# Fitting an antibody Fv to TusD

The target was sulfurtransferase complex subunit TusD from Alteromonadales: MSTFIIQVNGSAYGDSAAFHALKFTEAAIQAGHSVLRVFFYQDGVFNSSSLGAPASDEFNLYRAWLDLADRHGLELVNCVSAALRRGMLSDAEAREQGLDHWNVAPTVVMGGLGELVTGLVKADRLVCF

The starting binder was an antibody Fv: VH: QVQLQESGPGLVKPSETLSLTCTVSGFKNDGGSMHWVRQAPGKGLEWLGVIQSLIRTRYNTPFTSRLTISVDTSKNQFSLKLSSVTAADTAVYYCARLLNSGFRHWGQGTLVTVSS VL: EIVLTQSPDFQSVTPKEKVTITCRASQSVSSFLHWYQQKPDQSPKLLIKHTNQLQSGIPSRFSGSGSGTDFTLTINSLEAEDAATYYCQQFNAYPFTFGQGTKLEIK

A model of the two together, with the target as the first chain:
Amino acid sequence: MSTFIIQVNGSAYGDSAAFHALKFTEAAIQAGHSVLRVFFYQDGVFNSSSLGAPASDEFNLYRAWLDLADRHGLELVNCVSAALRRGMLSDAEAREQGLDHWNVAPTVVMGGLGELVTGLVKADRLVCF
Amino acid sequence: QVQLQESGPGLVKPSETLSLTCTVSGFKNDGGSMHWVRQAPGKGLEWLGVIQSLIRTRYNTPFTSRLTISVDTSKNQFSLKLSSVTAADTAVYYCARLLNSGFRHWGQGTLVTVSS
Amino acid sequence: EIVLTQSPDFQSVTPKEKVTITCRASQSVSSFLHWYQQKPDQSPKLLIKHTNQLQSGIPSRFSGSGSGTDFTLTINSLEAEDAATYYCQQFNAYPFTFGQGTKLEIK
Repeated sequence: MSTFIIQVNGSAYGDSAAFHALKFTEAAIQAGHSVLRVFFYQDGVFNSSSLGAPASDEFNLYRAWLDLADRHGLELVNCVSAALRRGMLSDAEAREQGLDHWNVAPTVVMGGLGELVTGLVKADRLVCF
Repeated sequence: QVQLQESGPGLVKPSETLSLTCTVSGFKNDGGSMHWVRQAPGKGLEWLGVIQSLIRTRYNTPFTSRLTISVDTSKNQFSLKLSSVTAADTAVYYCARLLNSGFRHWGQGTLVTVSS
Repeated sequence: EIVLTQSPDFQSVTPKEKVTITCRASQSVSSFLHWYQQKPDQSPKLLIKHTNQLQSGIPSRFSGSGSGTDFTLTINSLEAEDAATYYCQQFNAYPFTFGQGTKLEIK
């Protein structure tokens, strides 16, 4: 049994990295490993957007990440600076910008290096996609 | 199976600090997030706050000056401290996990009575 | 803060009847509203997430509807075991808030 942090740098669509991260995360949990959190960094923050509109026959990574997190108690974290620069806002960040709408669910943590570092102190492995 | 269990003293004197722990077991991955919700006798549910990613806290507005939520990862325990309590803080206190699907996992709750 | 107001506060009902509980939000919560059931001396139990998504193991006589500011929980044929207090809860924004509760009793 190992303890993992999963870092996702790849965007939700047009790139297979985020899909592979999702599948790796699910497989690691099914094999009896622990995944402390999934950290969305750089373009990976697009995985947290509720505003993606994939075609009806395409895989919805936003929904898939949230469903996986719900089933296993998995924590999803956005790098806040990467998210804000790319238009991924939670309720708090949207209000700071004077907006009355946002596209990141409150349950996704808008975090930073501190969340990654606290995970790395506890984790056996960091796996990046 | 995920299990959450609150523990702490059932009686706290006014003006003192209410201190509770929530022990977590049965998690394959420790997501590090925990919410606290309370319910005064005969009253409704009140969300108190959350600790996310083991370090990031948010508190409900009336509690920002009195509430501290923390974690001891070596013991798999989340803690709640509420300072300067009054009789209005008498309630059943729950720890609960919220992921994008609501509060799906709750502890059994512990009654804390604030009385002299 | 988003205030949720449930109606009615209390209702005494006959088995097999249809029961409707409403929840009104002080501002739009889109579809980000959950329903919980709480029986005496028990923790709350999630019934319906996201307005209308019935949770596994919950009887199909329960359903939810609505959007924006107006939401409804419906029990189509009340059973004795449904005597409980019901809460709506919004998760659109922090702080998360609950309705004041609706207590159902069986006549």

The site spanned a helix bearing Asp67 and Asp70, strand residues Glu75 and Val109, and a loop containing Trp102, Pro106 and Thr107. Binder residues are marked HC (heavy chain) or LC (light chain), and unmarked residues are the target's. Numbering is sequential along each chain.

All structures and effects came from a prediction model, and real binding may differ. Each candidate was compared with the parent sequence, the best design up to that point.

## 1. HC Asn100 to His, LC Gln53 to Thr

HC Asn100, in CDR-H3, rested against Leu66, while LC Gln53 grazed Arg63. The edits were predicted to be beneficial and were carried forward.

The histidine packed against Leu66, Ala69, Leu76 and Thr107, and hydrogen-bonded to Thr107 and the Leu74 backbone. The threonine still only grazed Arg63. A ring offering both packing and polar contacts probably suited this pocket, although neither edit was tested alone.

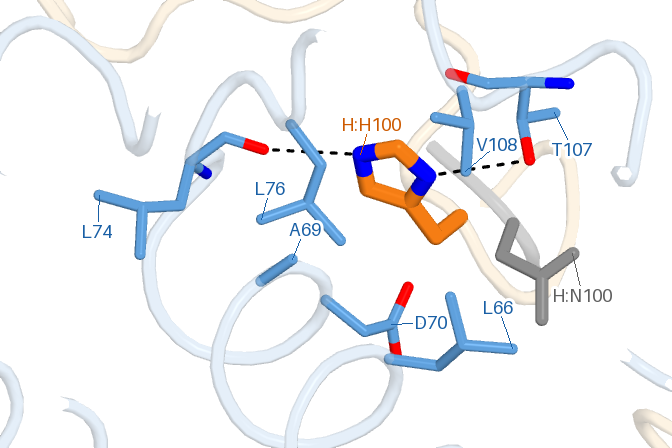
HC Asn100 to His near Leu66, Leu76 and Thr107, with the old side chain gray, the new orange and target residues blue. Only one of the repeated predictions is pictured each time, with dashes for its possible hydrogen bonds; some don't hold up in repeat predictions, and the text doesn't count them.

## 2. HC Asn29 to Met, HC Ser101 to Arg

HC Asn29 lay against Leu36, and HC Ser101 held Asp70 through packing and a backbone hydrogen bond. Predicted affinity was lower.

The arginine kept those Asp70 contacts and added a salt bridge to Asp67, but the methionine left Leu36. That loss, or the arginine's bulk, may have outweighed the new charge pair.

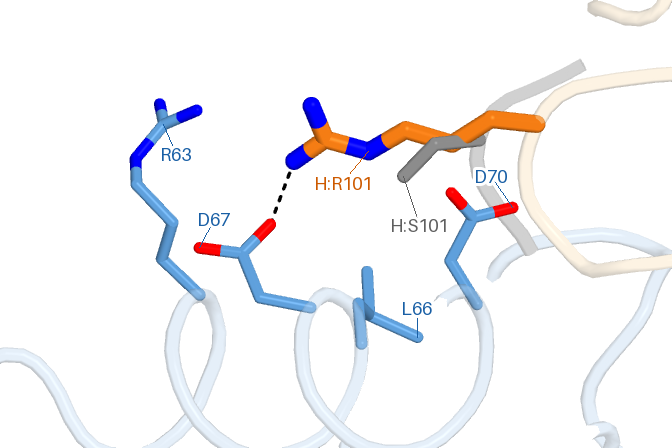
HC Ser101 to Arg beside Asp67 and Asp70.

## 3. HC His100 to Lys, HC Ser101 to Asp

HC His100 occupied the pocket between Leu66 and Thr107, with HC Ser101 against Asp70. This pair was expected to reduce affinity greatly.

The complex could not be modelled reliably. Plausibly, lysine suited the partly nonpolar pocket poorly and aspartate was repelled by the helix's acids.

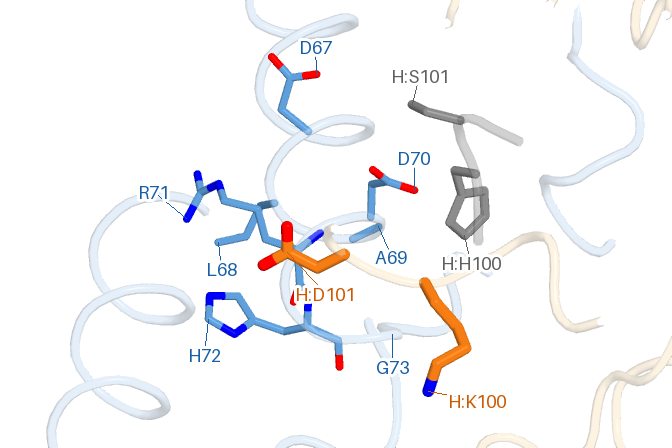
HC His100 to Lys and HC Ser101 to Asp, overlaid on the earlier pose near Asp67 and Asp70.

## 4. HC Gly32 to Tyr, HC Arg58 to Ile

HC Gly32 skimmed Gly73, and HC Arg58 formed a salt bridge with Asp91. The edits were predicted to be neutral.

Tyrosine only brushed Glu75 and Lys122, and isoleucine found no stable partner. The bridge seemed dispensable, unless the tyrosine compensated.

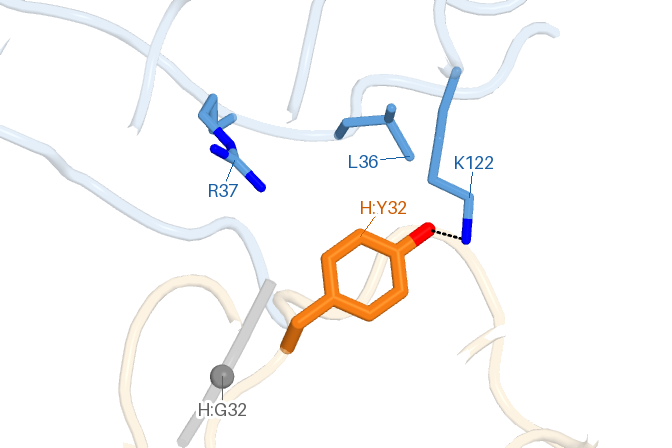
HC Gly32 to Tyr near Leu36, Arg37 and Lys122, with the old binder overlaid on the new pose.

## 5. HC Gly31 to Ala, LC Tyr94 to Trp

HC Gly31 lightly touched Leu36 and Glu75. LC Tyr94 lay on Pro106 and made a backbone hydrogen bond to Asp91. Predicted affinity was essentially unchanged.

Tryptophan preserved both contacts, suggesting that another large aromatic could serve. Alanine made no lasting contact, and the HC Arg58 salt bridge was again lost without evident cost.

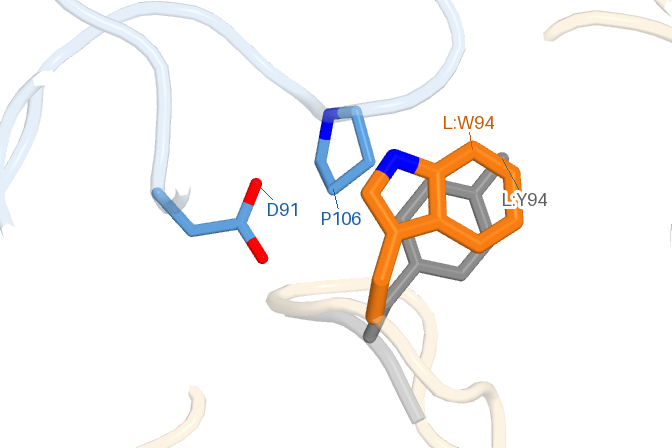
LC Tyr94 to Trp beside Asp91 and Pro106.

## 6. HC Ser53 to Asp, HC Arg97 to Phe

HC Ser53, in CDR-H2, hydrogen-bonded to Glu75 through backbone and side chain, while HC Arg97 just reached Gly73. The candidate was predicted to be deleterious.

Aspartate gained a salt bridge to Arg37 but lost the hydrogen bonds and sat near Glu75 and Glu115, which probably repelled it. Phenylalanine had no consistent partner.

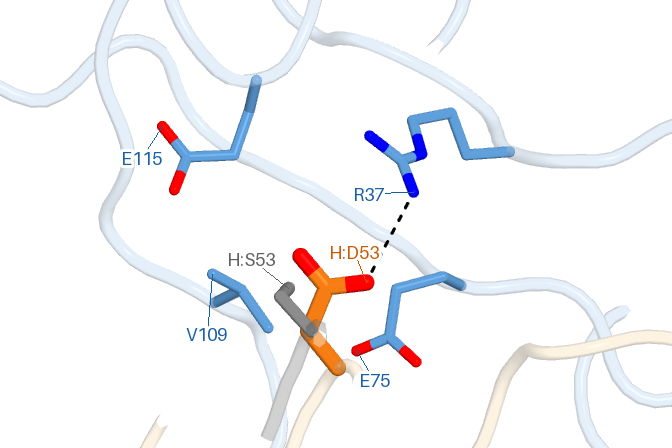
HC Ser53 to Asp among Arg37, Glu75 and Glu115.

## 7. HC Ser53 to Phe, LC Asn92 to Ile

HC Ser53 bonded to Glu75, and the LC Asn92 backbone to Trp102. Replacing them was expected to reduce affinity.

Phenylalanine packed against Arg37, Glu75, Val77 and Val109, while isoleucine kept the backbone bond and leaned on Trp102. Even with new LC contacts at Tyr62 and Val104, packing apparently could not replace the Glu75 hydrogen bonds. The HC Arg58 bridge also disappeared.

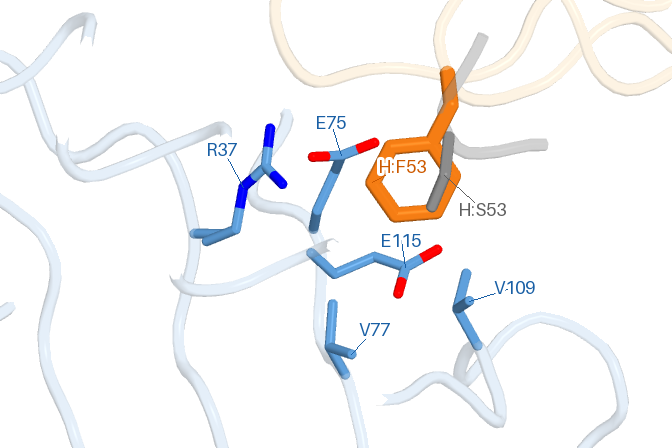
HC Ser53 to Phe near Glu75, Val77 and Val109.

## 8. HC Asp30 to Lys, HC His100 to Asp

HC Asp30 had no stable contact, whereas HC His100 filled its pocket. Predicted affinity was much lower.

The new aspartate lost the pocket contacts and lay against Asp70, likely adding repulsion to the cost. Lysine merely brushed Ser34 and Leu36.

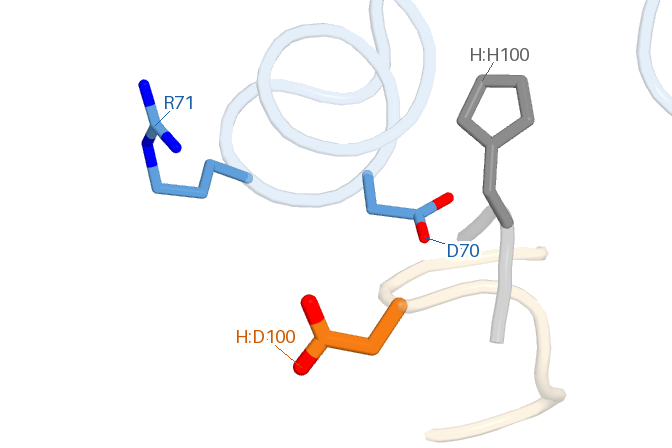
HC His100 to Asp near Asp70 and Arg71, with the old binder overlaid on the new pose.

## 9. HC Ser101 to Met, LC Tyr94 to Phe

HC Ser101 contacted Asp70, and LC Tyr94 touched Asp91 and Pro106. Together the edits were predicted to be strongly deleterious.

No dependable pose emerged, so contacts could not show whether the longer side chain or either lost hydroxyl mattered.

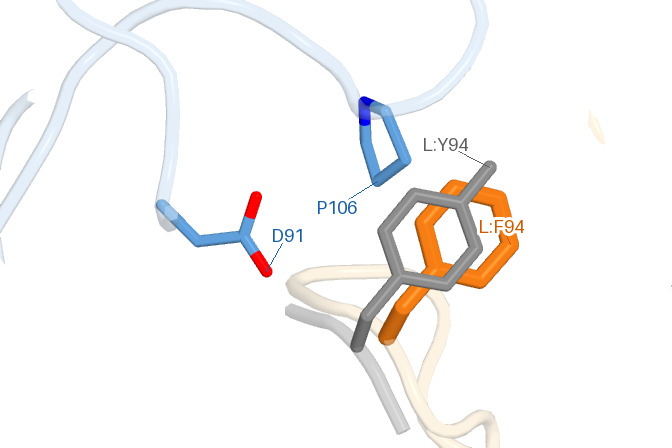
LC Tyr94 to Phe with Asp91 and Pro106.

## 10. HC Asp30 to Thr, HC Gly31 to Leu

In CDR-H1, HC Asp30 lacked a steady partner and HC Gly31 skimmed Leu36 and Glu75. Predicted affinity was higher, and this candidate became the parent sequence.

Threonine only grazed Leu36 and leucine made no lasting contact, so direct contacts did not explain the gain. Removing a charge or restricting the loop may have helped.

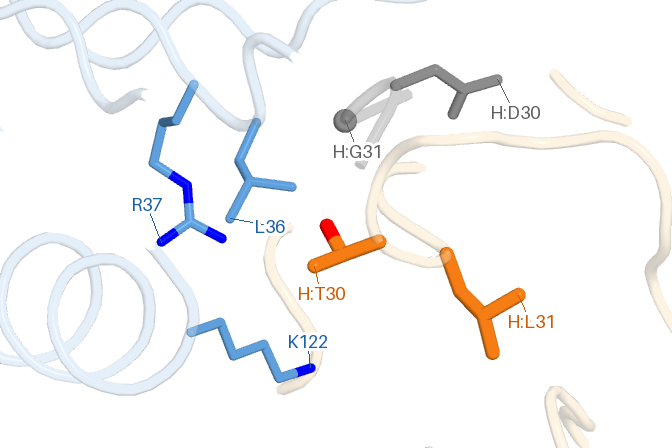
HC Asp30 to Thr and HC Gly31 to Leu near Leu36 and Lys122, with the old binder overlaid on the new pose.

## 11. HC Gly32 to Tyr, HC Ser101 to His

HC Gly32 just reached Glu75, while HC Ser101 now hydrogen-bonded to Asp70 through both backbone and hydroxyl. The edits were expected to reduce affinity.

Tyrosine lay along Gly73, Leu74 and Glu75, and histidine traded the side-chain bond to Asp70 for one to Asp67. HC His100 lost packing with Leu76 and Val108, suggesting that added bulk had shifted it.

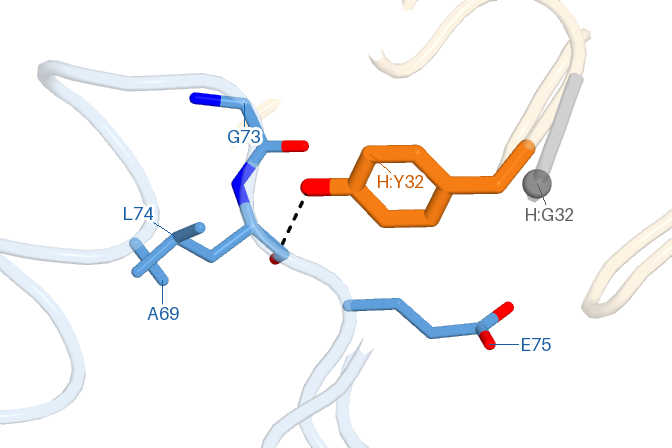
HC Gly32 to Tyr beside Gly73, Leu74 and Glu75.

## 12. HC Gln52 to His, HC Leu54 to Met

HC Gln52 bonded to the Pro106 backbone and rested on Val109, while HC Leu54 brushed Lys122. This combination was predicted to be deleterious.

Histidine kept the packing but lost the bond, and HC Leu98 left Thr107. Methionine's new contacts with Glu75 and Glu115 apparently did not compensate.

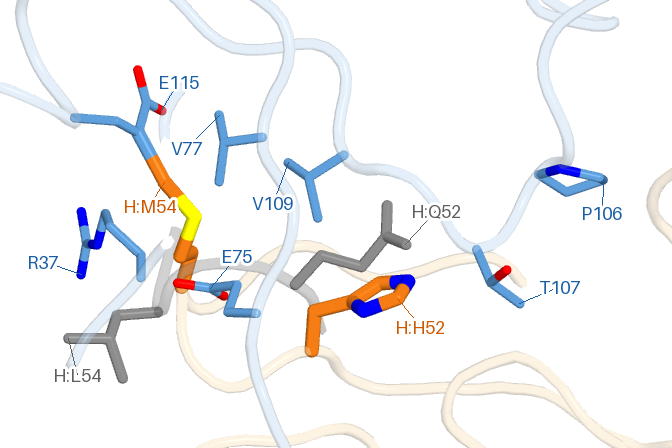
HC Gln52 to His and HC Leu54 to Met near Glu75, Pro106, Val109 and Glu115.

## 13. HC Arg56 to Asp, HC Arg104 to Gly

Both arginines made only glancing contacts, HC Arg56 with Met110 and Gly111, and HC Arg104 with Asp70. Predicted affinity was lower without them.

Aspartate grazed Val109 and glycine had no steady partner. HC His100 lost its Leu66 and Leu76 packing and a Thr107 hydrogen bond. The positive charges may have helped position the binder over this acidic surface.

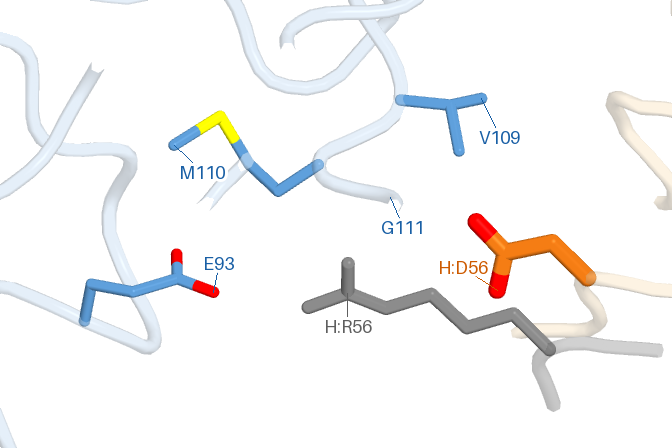
HC Arg56 to Asp near Val109, Met110 and Gly111.

## 14. HC Asn29 to Ser, HC Ser53 to Gln

HC Asn29 hydrogen-bonded to Ser34 and the backbones of Val35 and His72. HC Ser53 bonded to Glu75 and touched Glu115. The pair was expected to reduce affinity sharply.

The new serine retained only the His72 bond. Glutamine packed against Glu75 and Val109 and kept the backbone bond, but lost the side-chain one. Both sites probably depended on polar groups with the appropriate reach.

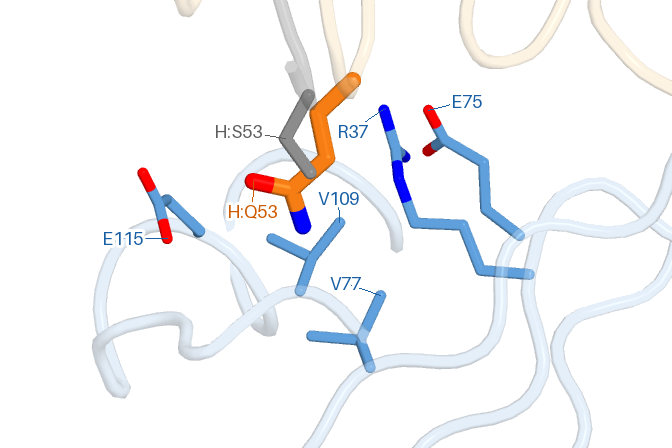
HC Ser53 to Gln among Glu75, Val109 and Glu115.

## 15. HC Gln52 to Arg, LC Thr53 to Gln

HC Gln52 engaged Pro106 and Val109, while LC Thr53 had no persistent contact. Predicted affinity was far lower.

Arginine kept the Pro106 bond but lost Val109, and LC Ala93 left Asp91. The restored glutamine grazed Arg63. Together with candidate 12, this suggested that HC position 52 needed both hydrogen bonding and packing, though the LC reversion may have contributed.

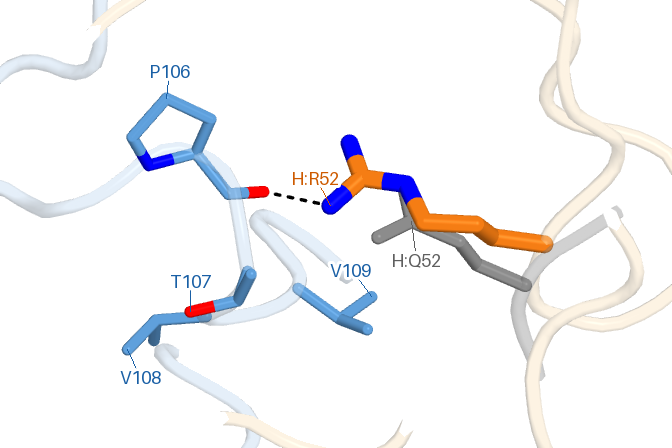
HC Gln52 to Arg beside Pro106 and Val109.

## 16. HC Leu98 to Trp, HC Leu99 to Gly

HC Leu98 rested on Thr107, and HC Leu99 on Asp70. The edits were predicted to be deleterious.

The positions swapped partners: tryptophan lay against Asp70 and glycine skimmed Thr107. HC Asn29 also lost its Val35 bond. The bulky indole may have forced an unfavorable CDR-H3 arrangement.

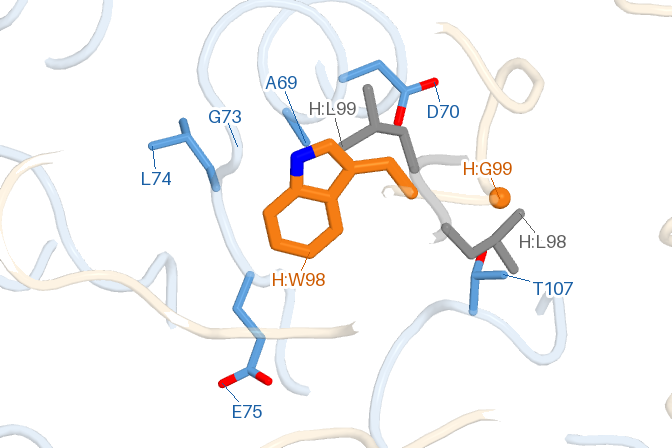
HC Leu98 to Trp and HC Leu99 to Gly near Asp70 and Thr107.

## 17. HC Leu99 to Gly, LC Phe91 to Met

HC Leu99 leaned on Asp70, and LC Phe91 brushed Pro106. These edits were expected to enhance affinity and were kept.

Glycine made a backbone hydrogen bond to Asp70, while methionine lightly touched Pro106 and Thr107. HC Asn29 exchanged its Val35 bond for one to Leu36, HC Leu31 reached Lys122, and HC Gln52 bonded to the Thr107 backbone. HC Leu98 left Thr107, and HC Ser101 lost its side-chain bond. Glycine may have let the loop settle against the helix, but candidate 16 suggested that any benefit depended on its neighbors.

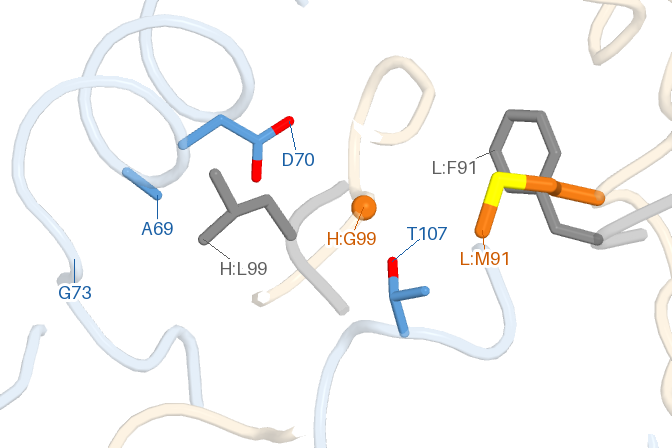
HC Leu99 to Gly and LC Phe91 to Met near Asp70 and Thr107.

## What the predictions favored

Candidate 17 was the best design, with predicted affinity far higher than at the start: VH: QVQLQESGPGLVKPSETLSLTCTVSGFKNTLGSMHWVRQAPGKGLEWLGVIQSLIRTRYNTPFTSRLTISVDTSKNQFSLKLSSVTAADTAVYYCARLGHSGFRHWGQGTLVTVSS VL: EIVLTQSPDFQSVTPKEKVTITCRASQSVSSFLHWYQQKPDQSPKLLIKHTNTLQSGIPSRFSGSGSGTDFTLTINSLEAEDAATYYCQQMNAYPFTFGQGTKLEIK

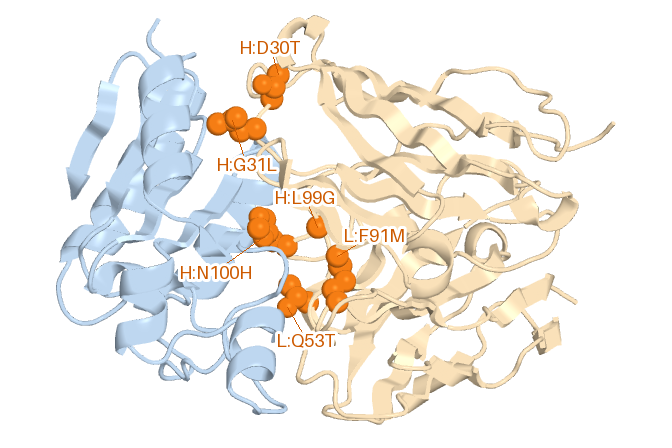
The final complex, with the target pale blue, the binder pale orange and side chains differing from the start as orange spheres.

The retained edits gave HC Thr30, HC Leu31, HC Gly99, HC His100, LC Thr53 and LC Met91. Because edits came in pairs, individual preferences remained inferences.

In CDR-H3, the predictions favored HC His100 for packing and hydrogen bonding among Leu66, Leu76 and Thr107, flanked by small HC Gly99 and HC Ser101 with backbone bonds to Asp70. They also favored neutral polar side chains of particular lengths: HC Ser53 at Glu75, HC Gln52 beside Thr107 and Val109, and HC Asn29 against the backbone near Leu36. Aromatic LC Tyr94 and LC Phe96 covered Pro106, with tryptophan tolerated in place of the tyrosine.

The predictions disfavored acids at HC positions 53 and 100, larger residues at HC positions 53 and 101, and removing HC Arg56 and HC Arg104 together. Extra packing or a new salt bridge generally did not repay the loss of well-placed existing contacts.